# Nanobody substitutions against a Halomonas CxxH/CxxC protein

The target is a CxxH/CxxC protein from Halomonas.

Target sequence: MRPITLDLDPQGRRILSCACGTIEIARANDWQEFTIEALDHDLARVTCDRCDRQARLGLDVEPSPSPQPTW

Starting nanobody, numbered sequentially along the chain: QVQLVESGGALVQPGGSLRLSCAASGFIRGIKVMKWYRQAPGKEREWVAGINLDRDTTNYEDSVKGRFTISRDDARNTVYLQMNSLKPEDTAVYYCAAAVRIRGRPPWYTTYWGQGTQVTVSS

Co-folded model of the target and the binder:
Amino acid sequence: MRPITLDLDPQGRRILSCACGTIEIARANDWQEFTIEALDHDLARVTCDRCDRQARLGLDVEPSPSPQPTW
Amino acid sequence: QVQLVESGGALVQPGGSLRLSCAASGFIRGIKVMKWYRQAPGKEREWVAGINLDRDTTNYEDSVKGRFTISRDDARNTVYLQMNSLKPEDTAVYYCAAAVRIRGRPPWYTTYWGQGTQVTVSS
């Protein structure tokens, strides 16, 4: 069982839930209680900022450009 | 893009106190969360405490609650970990980490790590 899960409500809003009891429904631009790191095109590491539990979740992500040195 | 420098690790007796510092530089405006982790020999790195700089909230792993306090000094771009009532099981290398925004819609994050500072609690 994953410690963090992703669900949709009837209106299609994303809901993240952590085993510690933290729940957040997506608002406009960012999650307040969760941190999202992109691992691949369809895969993210999601961290609960209240307890540091992590899960890899299938999220449709647009990958950011690879980090490049700006030397 | 963000550099983190820990300091303050030392050898202390059980029951003692110690304050760790994590000074951040570079693109500090992008930092959402600063965290402390620790790693004892032969063990996995474990989360100790975190501060969400946007929400101004602090959170702790159960074994340190009531003994450790994370705090911030915005003028110095520094986060502290005050450790009281230290026990031998607190012996570890302590690492600072920061979750930093990168461009995107919605924003994504990446984690930067410091090099660590050694805390030793010996009887």

All structures and effects on binding are computed, not measured.

## 1. Asn59 to Ser

Changing the binder's Asn59 to Ser, in CDR2, leaves predicted affinity about the same. Both residues rest against target Arg50, and serine adds hydrogen bonds to the backbone of target Asp49 and Arg50, with no evident benefit. The starting design remains the current lead.

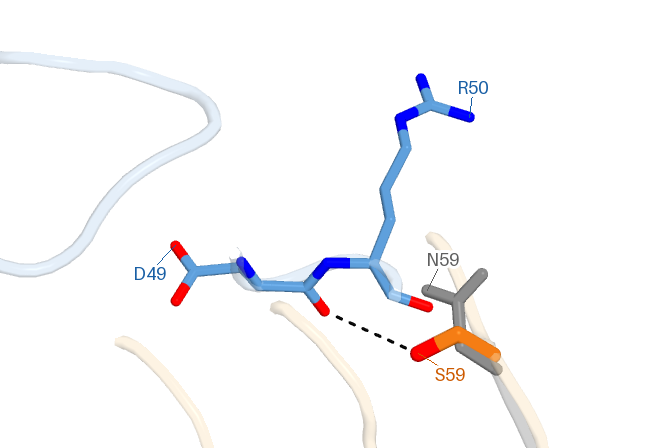
Asn59 to Ser beside target Asp49 and Arg50, with the old side chain gray, the new one orange and target residues blue. The close-ups each come from a single predicted structure, whose polar contacts are dashed; the text counts only contacts that most of the models share.

## 2. Trp108 to Leu

With Trp108 to Leu in CDR3, computed binding goes up. Tryptophan spreads across target Ile36, Glu37, Ala38, Ala44 and Val61, whereas leucine touches only Ile36 and Val61. A compact aliphatic side chain may fit this hydrophobic pair better than a bulky ring. The mutant becomes the current lead.

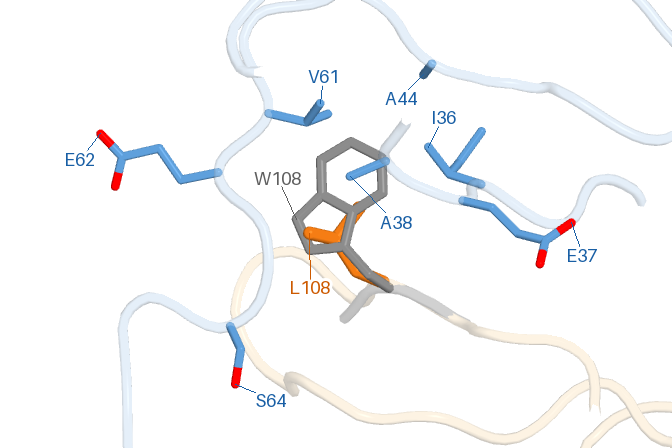
Trp108 to Leu among target Ile36, Glu37, Ala38, Ala44 and Val61.

## 3. Asn52 to Met

Asn52 to Met in CDR2 is expected to help, and is carried forward. A hydrogen bond to the backbone of target Gln32 gives way to packing against target Asp49 and Arg50, probably along their nonpolar portions. Binder Arg55 also moves its hydrogen bond from the Gln32 side chain to its backbone, which may compensate.

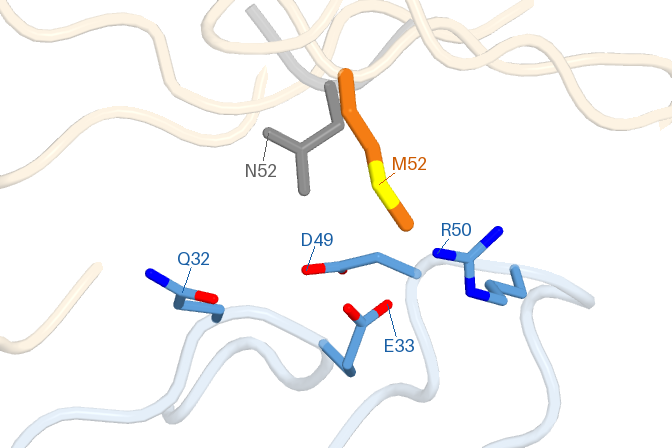
Asn52 to Met with target Gln32, Glu33, Asp49 and Arg50.

## 4. Tyr109 to Arg

Predicted affinity decreases sharply with Tyr109 to Arg in CDR3. Tyrosine lies against target Thr35 while its backbone pairs with that of Ile36, in a target strand. The mutant cannot be placed reliably, so its contacts are unknown; a long, charged side chain may support that pairing poorly. Tyrosine stays.

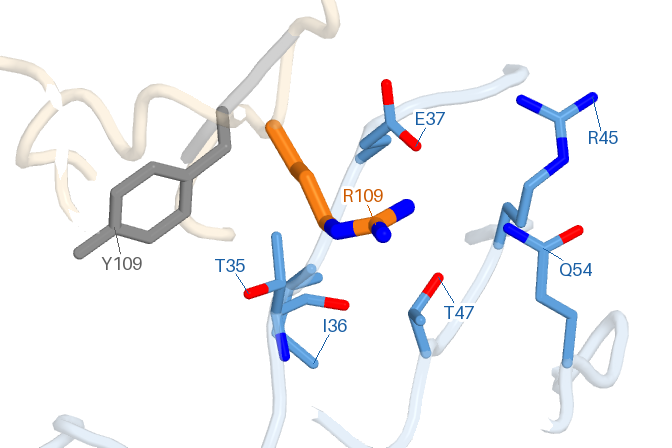
Tyr109 to Arg, overlaid on the earlier pose, near target Thr35, Ile36, Glu37 and Arg45.

## 5. Pro107 to Gly

Pro107 to Gly in CDR3 is superior by the score and joins the current lead. Proline's contact with target Asp30 is replaced by a backbone hydrogen bond to target Asn29, and binder Tyr109 gains a hydrogen bond to Asp30. Glycine's flexibility may let CDR3 settle against this target loop.

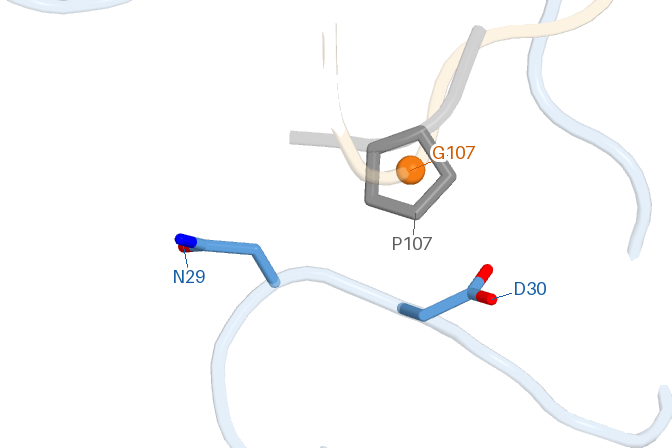
Pro107 to Gly beside target Asn29 and Asp30.

## 6. Leu108 to Lys

Leu108 to Lys is expected to hurt badly. Leucine sits against target Ile36 and Val61, while the lysine mutant has no dependable modelled position. The likely cost is burying a charge against hydrophobic side chains. Leucine is kept.

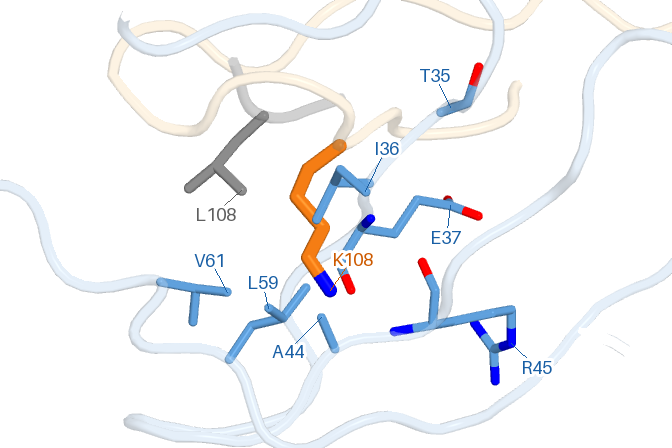
Leu108 to Lys, overlaid on the earlier pose, near target Ile36, Ala44, Leu59 and Val61.

## 7. Asn59 to Gln

Computed binding goes down with Asn59 to Gln, so the substitution is dropped. The longer amide still touches target Arg50, and local contacts do not explain the decline. Farther away, the hydrogen bonds from binder Gly107 to target Asn29 and binder Tyr109 to target Asp30 disappear, perhaps reflecting a subtle change in fit.

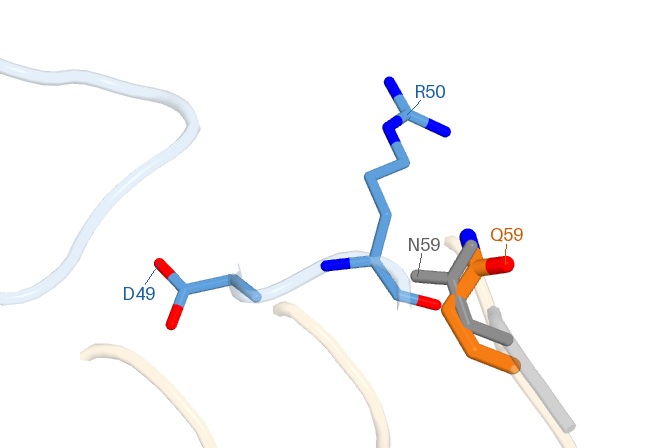
Asn59 to Gln next to target Asp49 and Arg50.

## 8. Thr57 to Glu

Thr57 to Glu in CDR2 is about level by the score and is not adopted. Threonine only grazes target Arg50. Glutamate lies against it and forms a salt bridge, but also approaches the negative target Glu33, so attraction and repulsion may cancel. Binder Gly107 loses its bond to target Asn29.

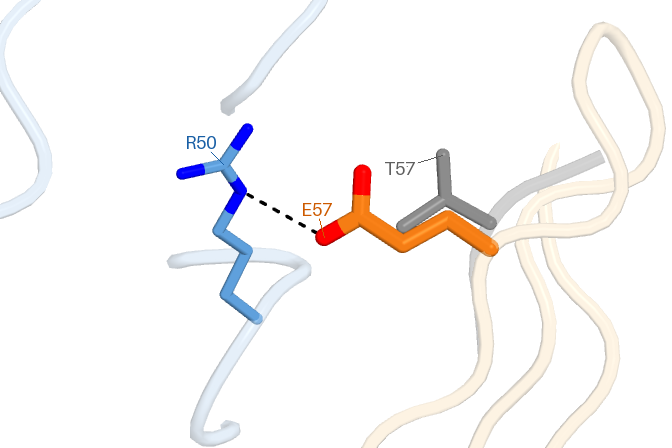
Thr57 to Glu beside target Arg50.

## 9. Arg105 to Lys

Predicted affinity hardly moves with Arg105 to Lys in CDR3. Arginine leans on target Pro63, whereas lysine finds no lasting partner, suggesting that this contact contributes little. The bond between binder Gly107 and target Asn29 again disappears without a clear penalty. The current lead is unchanged.

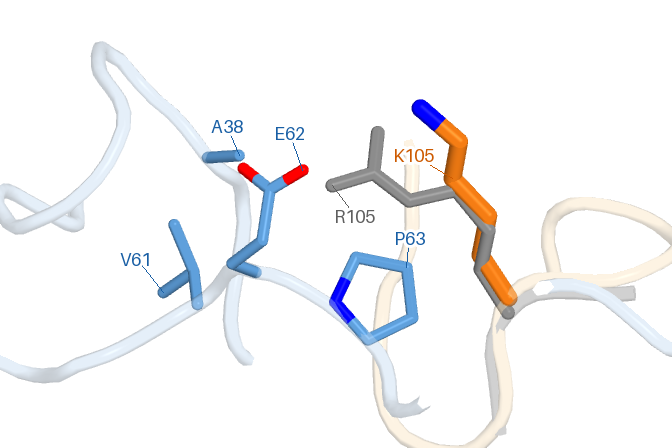
Arg105 to Lys near target Ala38, Val61, Glu62 and Pro63.

## 10. Asn59 to Ser

Asn59 to Ser, now made in the updated lead, is expected neither to help nor to hurt. Serine keeps the contact with target Arg50 and adds a hydrogen bond to its backbone, while binder Gly107 loses its bond to target Asn29. The added bond may merely replace one to water. Asparagine stays.

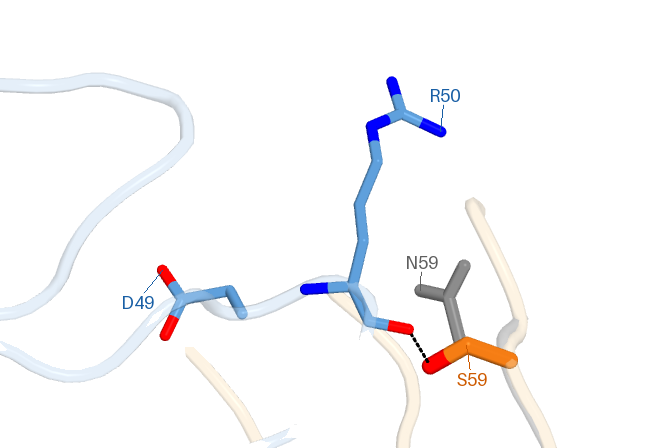
Asn59 to Ser with target Asp49 and Arg50.

## 11. Lys32 to Leu

Lys32 to Leu in CDR1 is far inferior by the score and is discarded. Lysine donates hydrogen bonds to the backbone of target Trp31 and Phe34 and forms a salt bridge with target Asp49. A leucine side chain can do neither, which probably explains why no reliable complex emerges.

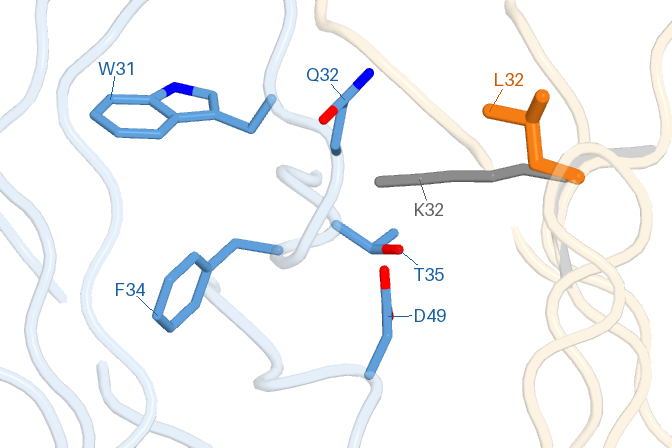
Lys32 to Leu, overlaid on the earlier pose, near target Trp31, Phe34 and Asp49.

## 12. Val33 to Phe

With Val33 to Phe in CDR1, computed binding goes down steeply. The ring retains valine's contact with target Asp49 and also reaches target Thr35, but binder Met52 loses touch with target Arg50. Crowding is plausible, although the contacts alone do not explain so large a drop. Valine is retained.

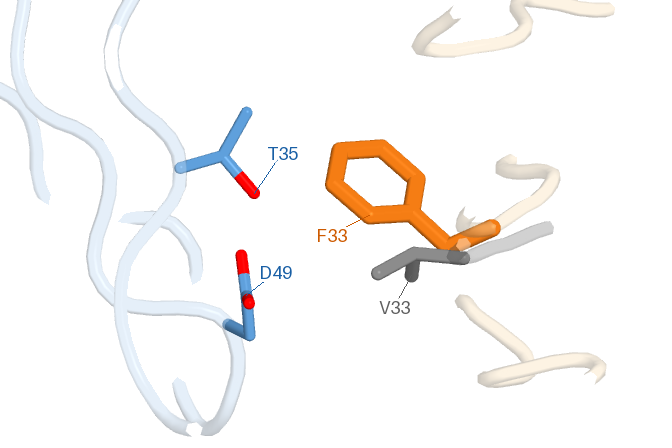
Val33 to Phe beside target Thr35 and Asp49.

## 13. Met52 to Asp

Predicted affinity decreases greatly with Met52 to Asp. Methionine lies along target Asp49 and Arg50, whereas the mutant's placement is uncertain. Aspartate offers less nonpolar surface and would put a negative charge near Asp49, which may outweigh any attraction to Arg50. Methionine stays.

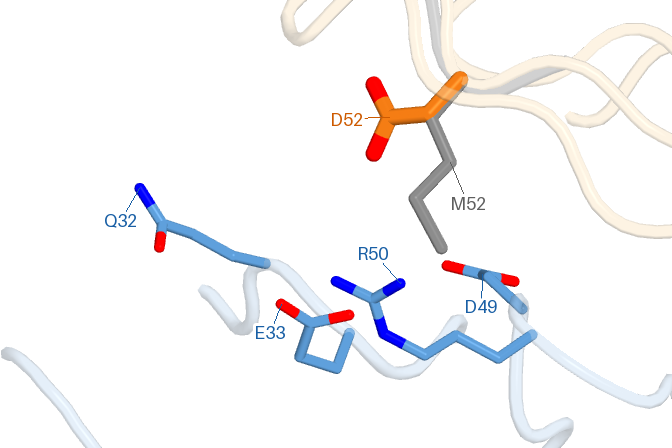
Met52 to Asp, overlaid on the earlier pose, near target Glu33, Asp49 and Arg50.

## 14. Thr111 to Lys

Thr111 to Lys in CDR3 is expected to hurt severely and is not kept. Threonine hydrogen-bonds to target Glu37 through both backbone and side chain. Lysine, despite its complementary charge, makes no stable target contact. The binder shifts, separating its Val33 from target Asp49 and its Gly107 from target Asn29. Hydrogen-bond geometry seems to matter more here than charge.

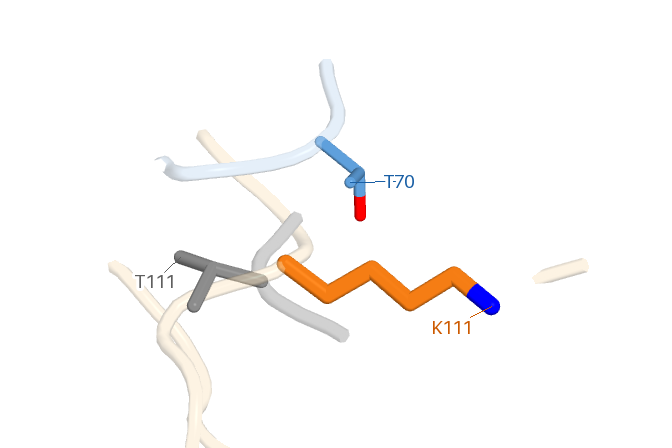
Thr111 to Lys, with the old binder overlaid on the new pose and target Thr70 drawn.

## 15. Gly107 to Leu

Gly107 to Leu is inferior by the score. Leucine touches target Asn29 and Asp30 but lacks glycine's backbone bond to Asn29. Other mutants lose that bond at little cost, so glycine's advantage over both leucine and proline may lie in its small size and backbone freedom. The current lead stands.

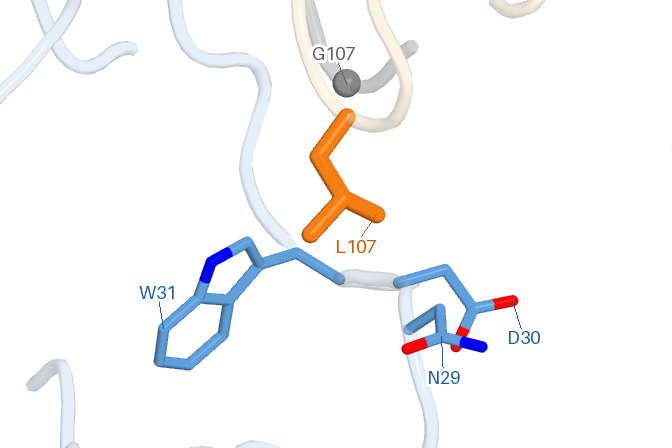
Gly107 to Leu beside target Asn29, Asp30 and Trp31.

## 16. Tyr109 to Leu

Computed binding goes down heavily with Tyr109 to Leu. In the current lead, tyrosine hydrogen-bonds to target Asp30, rests against Asp30 and Thr35, and pairs with the Ile36 backbone. The mutant yields no trustworthy arrangement, suggesting that hydrophobicity alone cannot replace the ring and hydroxyl. It is set aside.

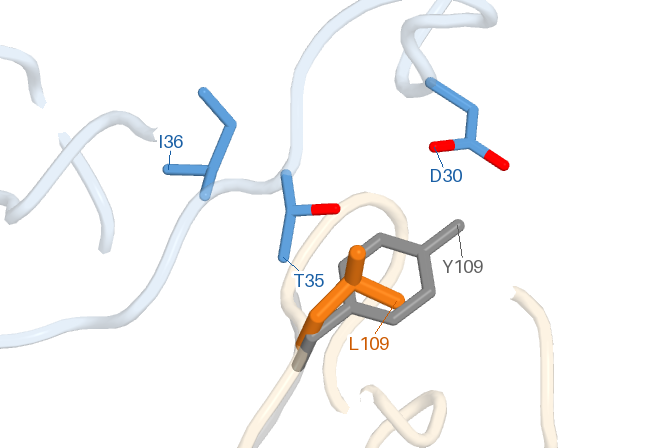
Tyr109 to Leu, overlaid on the earlier pose, near target Asp30, Thr35 and Ile36.

## 17. Tyr109 to Thr

For Tyr109 to Thr, predicted affinity decreases. Threonine preserves the contact with target Thr35 and the pairing with target Ile36, and adds a hydrogen bond to the Ile36 backbone. It no longer reaches target Asp30, however. Holding the strand may explain why it fares less badly than arginine or leucine. Tyrosine remains.

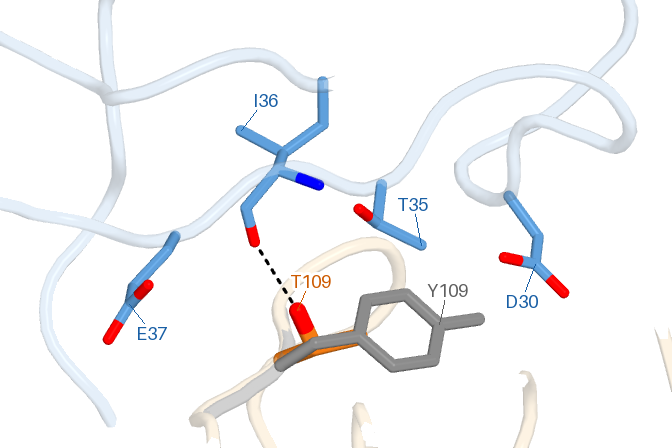
Tyr109 to Thr with target Asp30, Thr35, Ile36 and Glu37.

## 18. Asn59 to Asp

Asn59 to Asp is much inferior by the score and is dropped. Aspartate touches target Arg50 as asparagine does, and only the bond from binder Gly107 to target Asn29 is lost, so contacts leave the size of the effect unexplained. Repulsion from nearby target Asp49 is one possibility.

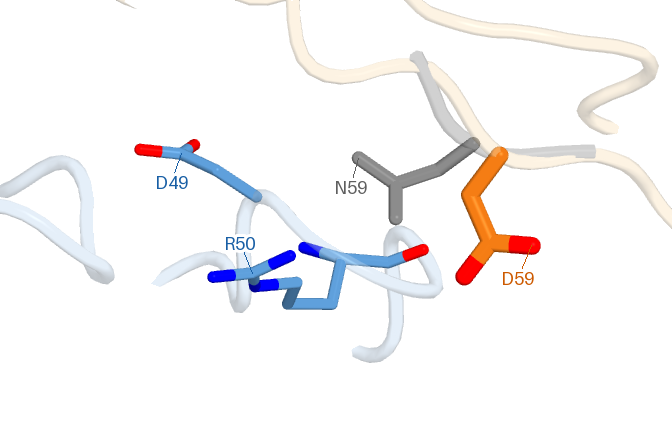
Asn59 to Asp next to target Asp49 and Arg50.

## 19. Lys32 to Tyr

Lys32 to Tyr is expected to hurt greatly. Lysine ties together target Trp31, Phe34 and Asp49, while the mutant cannot be positioned with confidence. A bulky, neutral phenol apparently replaces the charged amino group no better than leucine does. Lysine is kept.

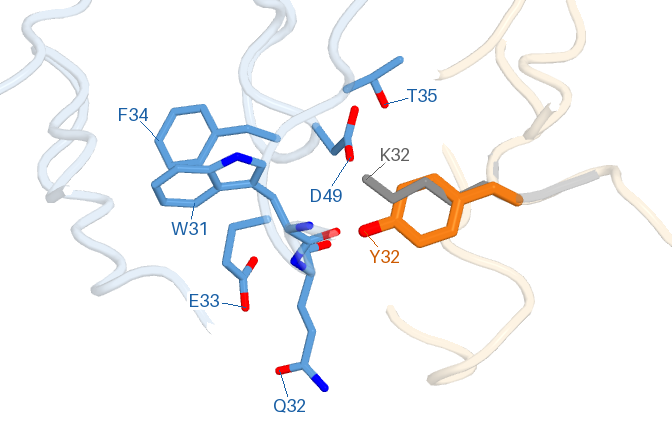
Lys32 to Tyr, overlaid on the earlier pose, near target Trp31, Phe34 and Asp49.

## The best design

The best design is mutant 5, carrying Trp108 to Leu, Asn52 to Met and Pro107 to Gly. It is far superior to the start by the score, and its interface is predicted with confidence.

Final sequence: QVQLVESGGALVQPGGSLRLSCAASGFIRGIKVMKWYRQAPGKEREWVAGIMLDRDTTNYEDSVKGRFTISRDDARNTVYLQMNSLKPEDTAVYYCAAAVRIRGRPGLYTTYWGQGTQVTVSS

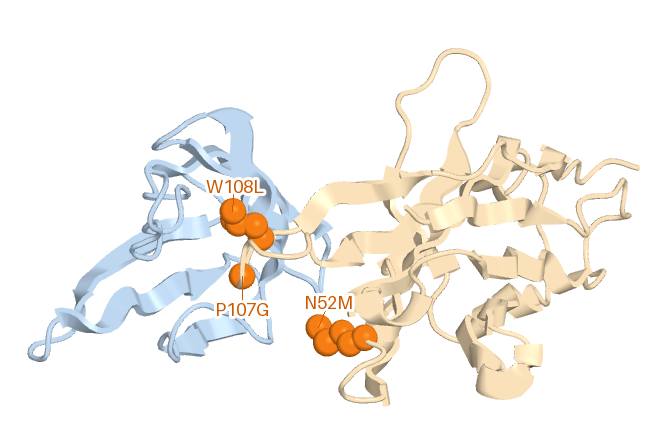
The whole final complex, with the target pale blue, the binder pale orange and side chains that differ from the start as orange spheres.

## What this target wants from a binder

In CDR3, the predictions favor a close fit along the target strand from Thr35 to Glu37 and the nearby Asn29 and Asp30. On the binder, that means flexible Gly107, compact hydrophobic Leu108 against target Ile36 and Val61, Tyr109 bridging strand and loop, and short, polar Thr111 bonding to target Glu37.

Around target Asp49, they favor a binder with positive Lys32, small Val33 and nonpolar Met52. Binder position 59 accepts small, neutral asparagine or serine, and positions 57 and 105 tolerate the substitutions tried. The binder's framework residues Lys35, Tyr37 and Trp47 all meet target Asp52, but their importance is untested.

The predictions disfavor aspartate at binder positions 52 and 59, lysine at 108 and 111, extra bulk at 33, 59 and 107, and replacing Lys32 or Tyr109. Fit and the charges of all nearby residues appear to matter more than adding contacts.